Changes to a nanobody against a bacterial ArsR family transcriptional regulator

Target sequence: MDAAEAIAEKADIAADFMSGLANVHRLRILCELAQGERSVTAIIEATGIAQTSVSQHLAKLKKEGIVDFRREHRTLHYFIADPAVVDIMAILYTKFCKA

Starting nanobody, numbered sequentially along the chain: QVQLVESGGGSVQAGGSLRLSCAASGSISSLKMMAWFRQAPGKGREGVAVIDISIIYGDAVKGRFTISQDNAKNTLYLQMNSLKPEDTAMYYCAADTNRAIFKFLEGSDGFAYWGQGTQVTVSS

Here is the predicted structure of the unmutated complex.
């Protein structure tokens, strides 16, 4: 594989990754998770996003490795599992929330 | 119950270096995130560096300070190079049971555990 083909394949992967983040509801969910581990109920209460939508977004984020959960009794506590996403959320916070 | 004990503070000339240590003891298996904060006289407490699954630095210290951990010794370190008089502050070790990167970025005292602090004084 030449260098041009390798670069193009990485750009596609990077674009898919960024597309996973480029959604208002998913970003709001990630903002909640950047403040601490949260149950689905806690995310719904904090964001006001409908339960089925929160569940679908969490499933998508988990499939992509962006979030994961730990089980505590009968409750799943979600957290950000991708170091790159932690870095991105910090950049977004600094750019849009701090100033 | 977690105890955090800082050490390594002191006085140094501008341009100098110091290395801070924070020894953690107690129920440390519950900790998910550790950080250094600082508070200059008359100012609010601000985030210096945090480590969880990623490492984030406060803007004022990027490129000069390095946070690291020794999990075998349950010790957090802060290597401080190219020190400036503006770095003069009480430096605090903090730890939390949640992965809550925004607690660090907000500069809040929302972390669950805090050390007593160690003074760093940088003279010109």
């Amino acid at each position: 594989m030449d260098a041009a083909e390798a670069i193009a394949e990485k750009a596609d992967i990077a674009a898919d990754f960024m597309s996973g983040l480029a959604n208002v509801h998913r970003l709001r969910i990630l903002c909640e998770l950047a403040q601490g581990e949260r149950s689905v109920t806690a995310i719904i209460e904090a964001t006001g996003i409908a339960q089925t939508s929160v569940s679908q977004h969490l499933a998508k984020l988990k499939k992509e490795g962006i979030v994961d959960f730990r089980r505590e009794h009968r409750t799943l506590h979600y957290f950000i599992a991708d170091p790159a996403v932690v870095d991105i959320m910090a950049i977004l916070y600094t750019k849009f929330c701090k100033a | 119950q977690v105890q955090l004990v800082e050490s390594g503070g002191g006085s140094v000339q501008a341009g100098g270096s110091l290395r801070l240590s924070c020894a953690a003891s107690g129920s440390i298996s519950s900790l998910k995130m550790m950080a250094w904060f600082r508070q200059a006289p008359g100012k609010g407490r601000e985030g210096v560096a945090v480590i969880d699954i990623s490492i984030i630095y406060g803007d004022a210290v990027k490129g000069r300070f390095t946070i690291s951990q020794d999990n075998a010794k349950n010790t957090l370190y802060l290597q401080m190079n190219s020190l400036k008089p503006e770095d003069t502050a009480m430096y605090y070790c903090a730890a939390d049971t949640n992965r809550a990167i925004f607690k660090f970025l907000e500069g809040s005292d929302g972390f669950a555990y805090w050390g007593q602090g160690t003074q760093v004084t940088v003279s010109s």

All structures and binding outcomes here were predicted by computer, and none was measured in an experiment.

The first design combined p.Ile53Thr and p.Ser54Thr in the nanobody's CDR2 loop with p.Asn98Lys and p.Leu105Ile in CDR3. Ile53 had rested on target Ala81, Asp82, Pro83 and Val86, and Ser54 had met target Pro83 and Val86 and hydrogen-bonded to Asp87. Asn98 had touched target Gly36 and hydrogen-bonded to the Glu37 backbone, while Leu105 lay against target Ala90 and Tyr93. Computed binding fell sharply. The complex could not be modelled reliably, and no single change could be blamed.

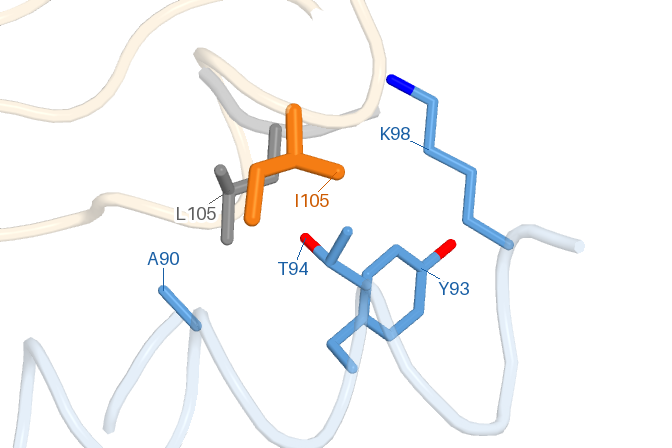
The p.Leu105Ile change beside target Ala90, Tyr93, Thr94 and Lys98, with the old side chain gray, the new one orange and target residues blue. Only one of the repeated predictions is pictured each time, with dashes for its possible hydrogen bonds; only those that persist from model to model count as bonds in the text.

The next design, again from the starting sequence, carried p.Phe111Leu, at a CDR3 residue with no steady target contact. It was predicted to bind worse. Leu111 also stayed clear of the target, but Asn98 lost target Gly36 and Glu37, and Arg99 lost target Phe79. The change may have shifted the loop indirectly.

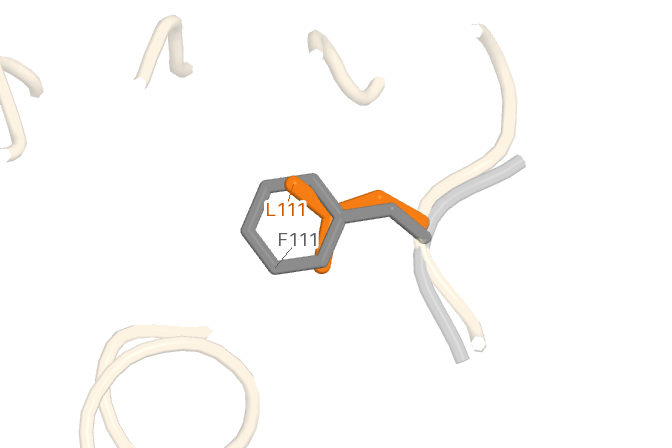
The p.Phe111Leu change, with no target residue near enough to be drawn.

Then came p.Ser54Gly, p.Gly58Ala, p.Arg99Tyr and p.Phe111Leu together. Ser54 had supplied the hydrogen bond to target Asp87 and Arg99 had leaned on target Phe79, while the other two residues had no lasting contact. By the model, this design was far less likely to bind. Its placement was uncertain, though removing the serine hydroxyl may have contributed.

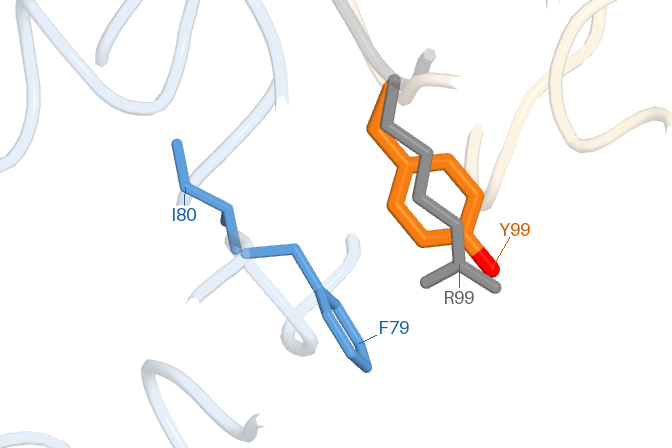
The p.Arg99Tyr change with target Phe79 and Ile80.

Another design paired p.Ile53Gly with p.Ala100Ser. Ile53 had covered target Ala81 to Pro83 and Val86, and Ala100 in CDR3 had touched target Gln35. The pair was predicted to weaken binding greatly, and gave no dependable structure. Glycine has no side chain to cover that largely nonpolar patch, a plausible cost that could not be separated from the serine's effect.

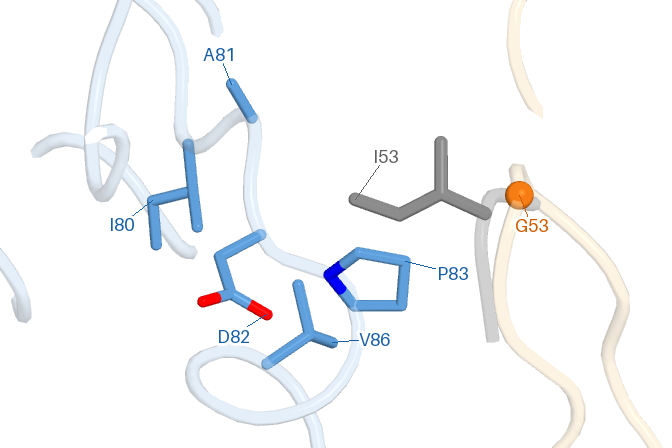
The p.Ile53Gly change with target Ile80, Ala81, Asp82, Pro83 and Val86.

The changes p.Ile56Val, p.Ala100Leu, p.Ile101Met and p.Phe102Val followed. Ile56 in CDR2 had touched target Asp87 and Ala90, and Ala100 target Gln35. In CDR3, Ile101 had met target Ala34 and Val86, and Phe102 target Cys31, Ala34, Gln35, Met89 and Tyr93; both made backbone hydrogen bonds with Ala34. Computed binding dropped steeply, with no clear binding position. Valine probably could not span the helical surface that the Phe102 ring had covered, although the other changes may also have mattered.

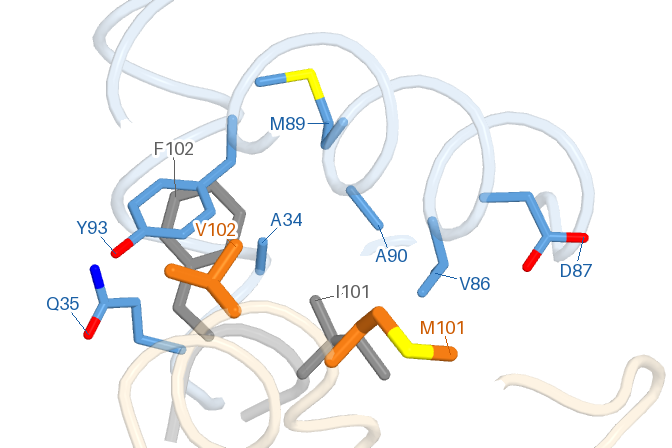
The p.Phe102Val and p.Ile101Met changes with target Ala34, Gln35, Val86, Asp87, Met89, Ala90 and Tyr93.

A further design held p.Asp59Tyr, p.Arg99Leu, p.Ile101Val and p.Phe102Asp. Asp59 in CDR2 had only grazed target Thr94, Arg99 had met target Phe79, and Ile101 and Phe102 had gripped the target around Ala34. It was predicted to bind much worse, and its contacts could not be read. Burying an aspartate near target Cys31, Met89 and Tyr93 would be costly, which was one possible cause.

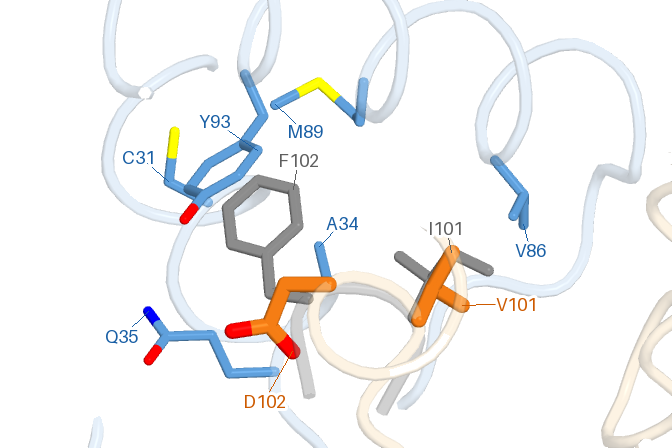
The p.Phe102Asp and p.Ile101Val changes with target Cys31, Ala34, Gln35, Val86, Met89 and Tyr93.

Next, p.Ile101Phe was tried alone, where isoleucine had touched target Ala34 and Val86. Computed binding went up, and this became the working design. Phe101 kept both contacts and the backbone hydrogen bond to Ala34, and also reached target Ile80 and Met89, while Ile56 lost target Asp87. The larger ring probably filled a hydrophobic hollow that isoleucine had only partly occupied.

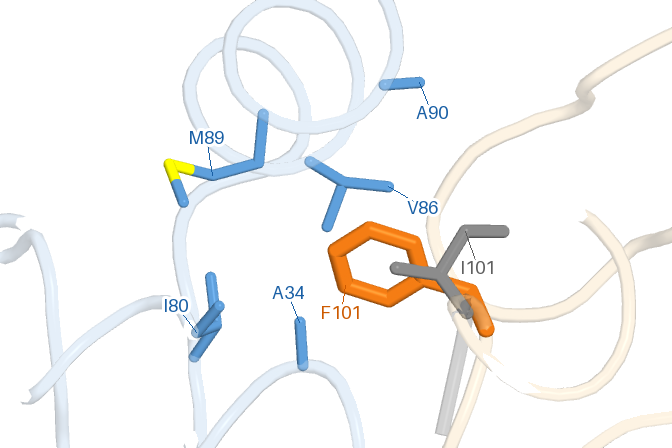
The p.Ile101Phe change with target Ala34, Ile80, Val86, Met89 and Ala90.

The working design then received p.Arg99Asp, replacing the arginine that lay against target Phe79. The model rated it far less likely to bind and could not place it securely. A short, negative side chain may have suited the loop poorly in this sequence, but there were no contacts to confirm that.

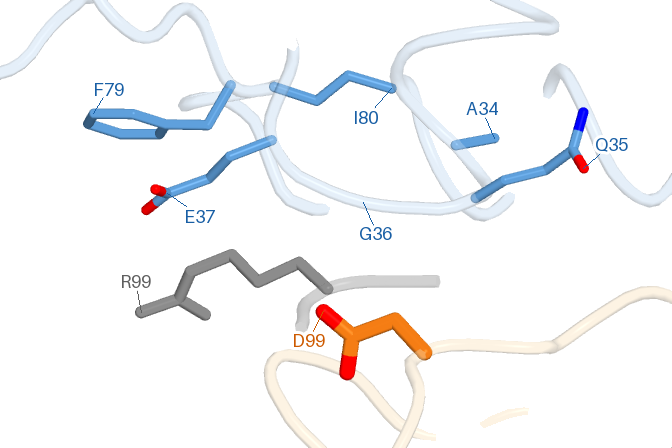
The p.Arg99Asp change with target Ala34, Gln35, Gly36, Glu37, Phe79 and Ile80.

The following design joined p.Ile53Leu, on the patch formed by target Ala81, Asp82, Pro83 and Val86, with p.Phe111Leu, away from the interface. It was predicted to bind better, and both changes entered the working design. Leu53 touched the same residues and Leu111 still had no steady contact, while Arg99 lost target Phe79 and Phe102 lost target Gln35. These contacts did not explain the gain. Since p.Phe111Leu alone had lowered computed binding earlier, its effect may have depended on the surrounding sequence.

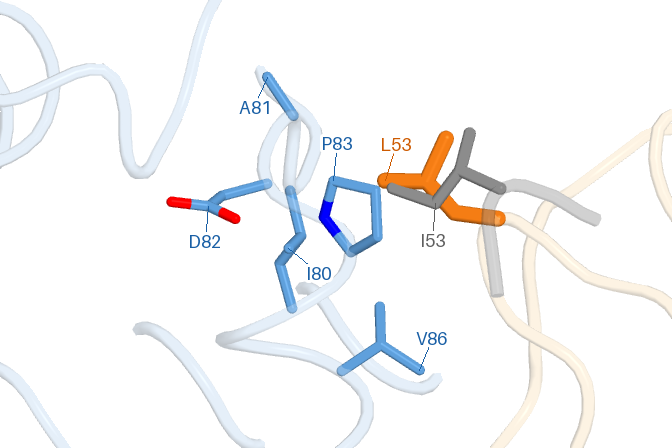
The p.Ile53Leu change with target Ile80, Ala81, Asp82, Pro83 and Val86.

On that background, p.Asn98Ser was combined with p.Arg99Asp. Asn98 had contacted target Gly36 and the Glu37 backbone, whereas Arg99 now only brushed target Leu33 to Gly36. Computed binding went far down. With no trustworthy model of the complex, the cause remained open.

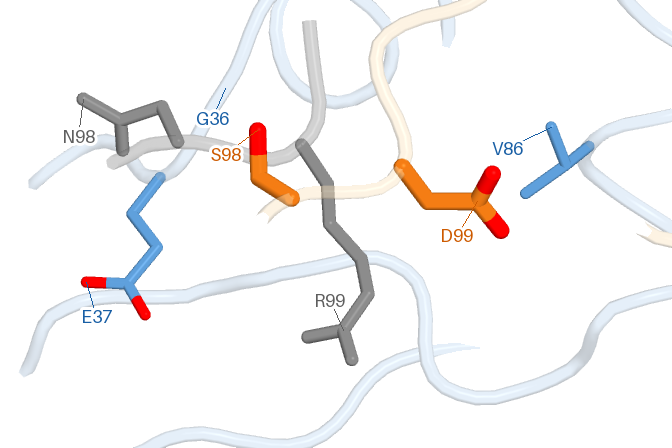
The p.Arg99Asp and p.Asn98Ser changes with target Gly36, Glu37 and Val86.

Then p.Leu53Pro and p.Ala100Lys were tested together. Leu53 had sat on the target patch around Pro83, and Ala100 against target Gln35. They were predicted to weaken binding severely, leaving the arrangement unresolved. Proline could have distorted CDR2, or the long, charged lysine could have been hard to fit.

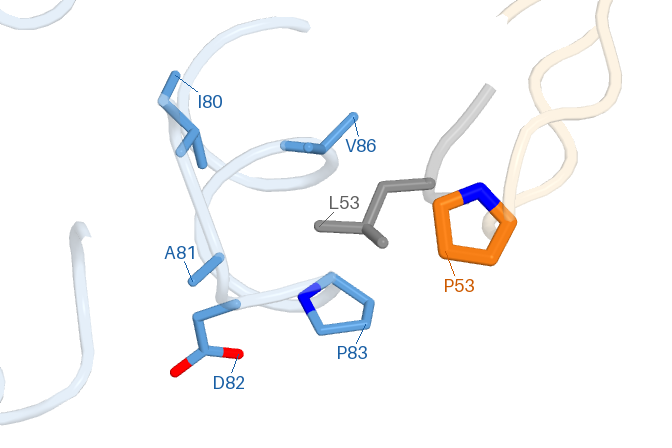
The p.Leu53Pro change laid onto the earlier design's pose, with target Ile80, Ala81, Asp82, Pro83 and Val86.

Another design carried p.Ser54Lys and p.Leu105His. Ser54 had hydrogen-bonded to target Asp87, and Leu105 had covered target Ala90 and Tyr93. It was much less likely to bind, by the model, and found no settled position. Although lysine could in principle pair with Asp87, it may have been too long for the site, and histidine made a nonpolar contact position more polar.

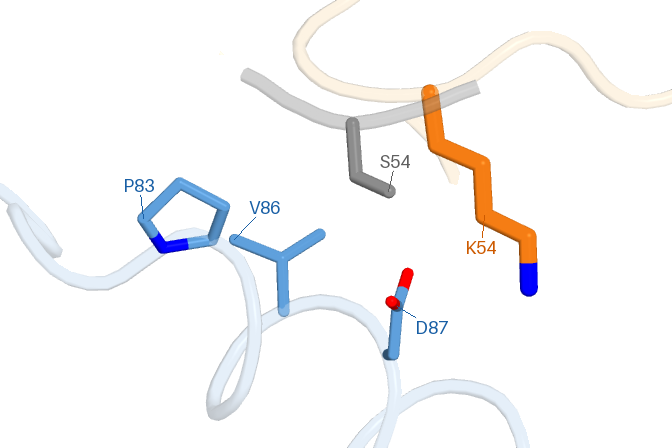
The p.Ser54Lys change with target Pro83, Val86 and Asp87.

The pair p.Asn98His and p.Leu105Phe came next, altering the residues that had met target Gly36 and Glu37, and target Ala90 and Tyr93, respectively. Computed binding fell a long way. His98 made no steady contact, while Phe105 kept both of leucine's partners. Phe102 regained target Gln35, but Glu106 lost target Tyr93. Losing the hold on the Gly36 loop was a plausible cause, though the bulkier Phe105 could also have disturbed the fit.

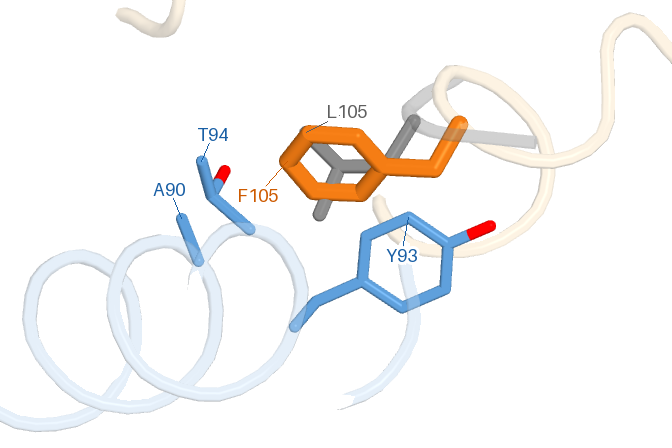
The p.Leu105Phe change with target Ala90, Tyr93 and Thr94.

A design with p.Leu53Gly, p.Thr97Asn, p.Ala100Gly and p.Phe101Leu followed. Leu53 had covered the target's Pro83 patch, Thr97 in CDR3 had no steady contact, Ala100 had touched target Gln35, and Phe101 had sat among target Ala34, Ile80, Val86 and Met89. It was predicted to bind far worse and yielded no reliable complex. Trimming several nonpolar side chains while adding flexible glycines probably loosened both loops.

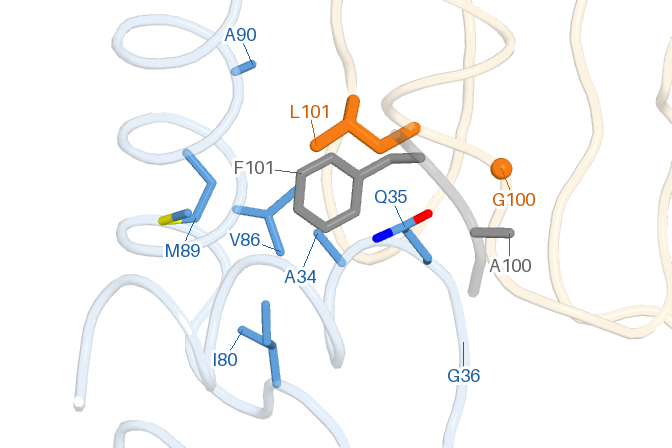
The p.Phe101Leu and p.Ala100Gly changes with target Ala34, Gln35, Gly36, Ile80, Val86, Met89 and Ala90.

The single change p.Arg99Asp was then made in the working design, where Arg99 lightly touched target Leu33 to Gly36. Computed binding again dropped heavily, without a credible structure. Such faint contacts did not account for so large a loss, which suggested an effect through loop shape or charge.

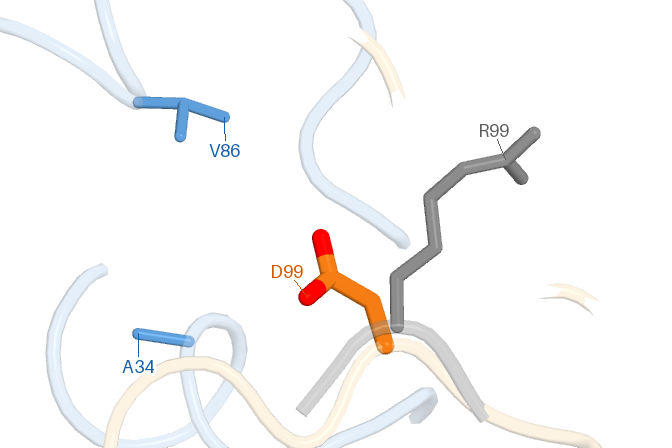
The p.Arg99Asp change laid onto the earlier design's pose, with target Ala34 and Val86.

The next design combined p.Asp52Asn, p.Leu53Ile, p.Asn98Ser and p.Arg99Asp. Asp52 in CDR2 had no steady contact, Leu53 had covered the target's Pro83 patch, Asn98 had held target Gly36 and Glu37, and Arg99 had skimmed target Leu33 to Gly36. The set was predicted to strengthen binding and became the working design. Asn52 grazed target Val86, Ile53 kept the same patch, and Ser98 lay against target Gly36 and Glu37 without the earlier hydrogen bond. Asp99 brushed target Leu33 to Gly36 and Val86, and Phe102 regained target Gln35.

The same two CDR3 changes had sharply lowered computed binding by themselves, so the difference lay in one or both CDR2 changes. Removing the negative charge at nanobody position 52 may have made an aspartate at 99 tolerable, but no design isolated this.

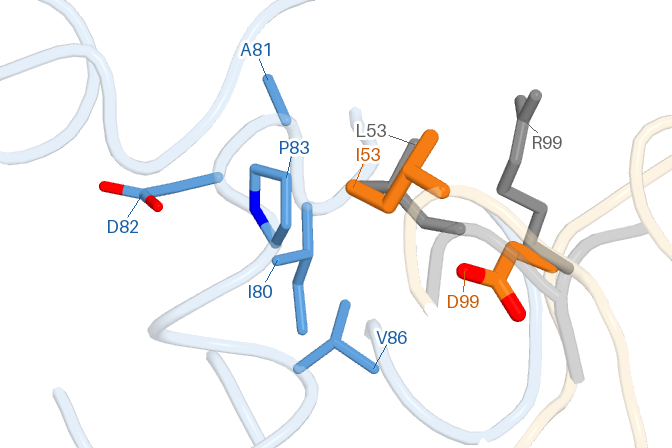
The p.Leu53Ile and p.Arg99Asp changes with target Ile80, Ala81, Asp82, Pro83 and Val86.

From there, p.Asn52Tyr replaced a residue that only just reached target Val86. By the model, the design was far less likely to bind. Tyr52 made fuller contact with Val86, so the contacts did not explain the loss. The ring may have crowded neighbouring nanobody residues.

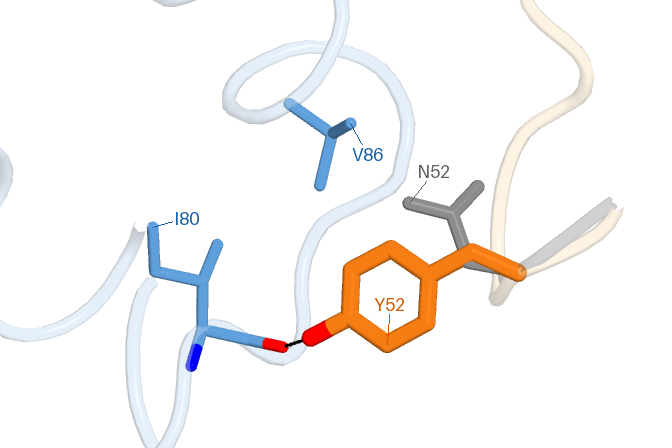
The p.Asn52Tyr change with target Ile80 and Val86.

The change p.Ile53Ala shortened the side chain that covered target Ala81, Asp82, Pro83 and Val86. Computed binding went down markedly. Ala53 kept only glancing contact with Pro83 and Val86, and a new salt bridge between nanobody Asp59 and target Lys98 did not make up for it. The patch evidently needed more hydrophobic bulk, in keeping with the poor predictions for designs containing threonine, glycine or proline there.

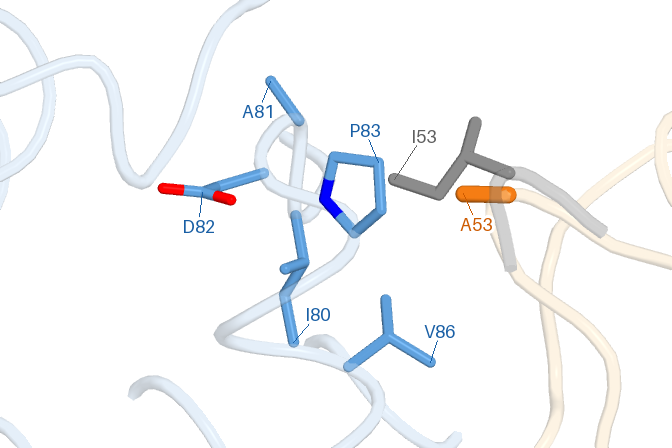
The p.Ile53Ala change with target Ile80, Ala81, Asp82, Pro83 and Val86.

The best design overall carried p.Asp52Asn, p.Asn98Ser, p.Arg99Asp, p.Ile101Phe and p.Phe111Leu, with position 53 back at isoleucine. It was predicted to bind far better than the starting nanobody, and its interface was modelled with confidence.

Final sequence: QVQLVESGGGSVQAGGSLRLSCAASGSISSLKMMAWFRQAPGKGREGVAVINISIIYGDAVKGRFTISQDNAKNTLYLQMNSLKPEDTAMYYCAADTSDAFFKFLEGSDGLAYWGQGTQVTVSS

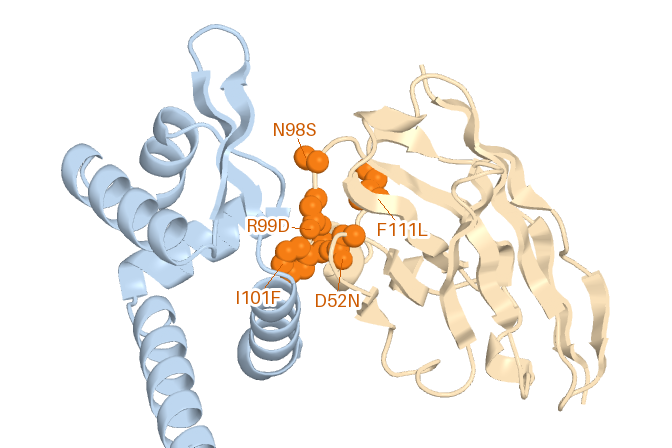
The whole final complex, with the target pale blue, the nanobody pale orange and side chains that differ from the start as orange spheres.

For this target, the predictions favored a hydrophobic core built on two adjacent CDR3 rings, both with backbone hydrogen bonds to target Ala34. Phe101 filled the space among target Ala34, Ile80, Val86 and Met89, and was the only change to raise computed binding when tested alone. Phe102 covered target Cys31, Ala34, Gln35, Met89 and Tyr93. In CDR2, position 53 was best served by isoleucine or leucine over target Ala81 to Pro83 and Val86.

Around that core, the favored nanobody residues were of modest size: Ser54 hydrogen-bonding to target Asp87, serine or asparagine at 98 against target Gly36 and Glu37, Ala100 against target Gln35, and Leu105 on target Ala90 and Tyr93. Alternatives at these positions and at 102 were tested only in combination, so those preferences were less certain.

The predictions argued against shrinking the side chains at nanobody positions 53, 101 and 102, placing a charge at 102, or putting a bulky ring at 52. Asp99 was favored only alongside Asn52, Ile53 and Ser98, and Leu111 also appeared to depend on its context, so neither could be assumed to help a different design.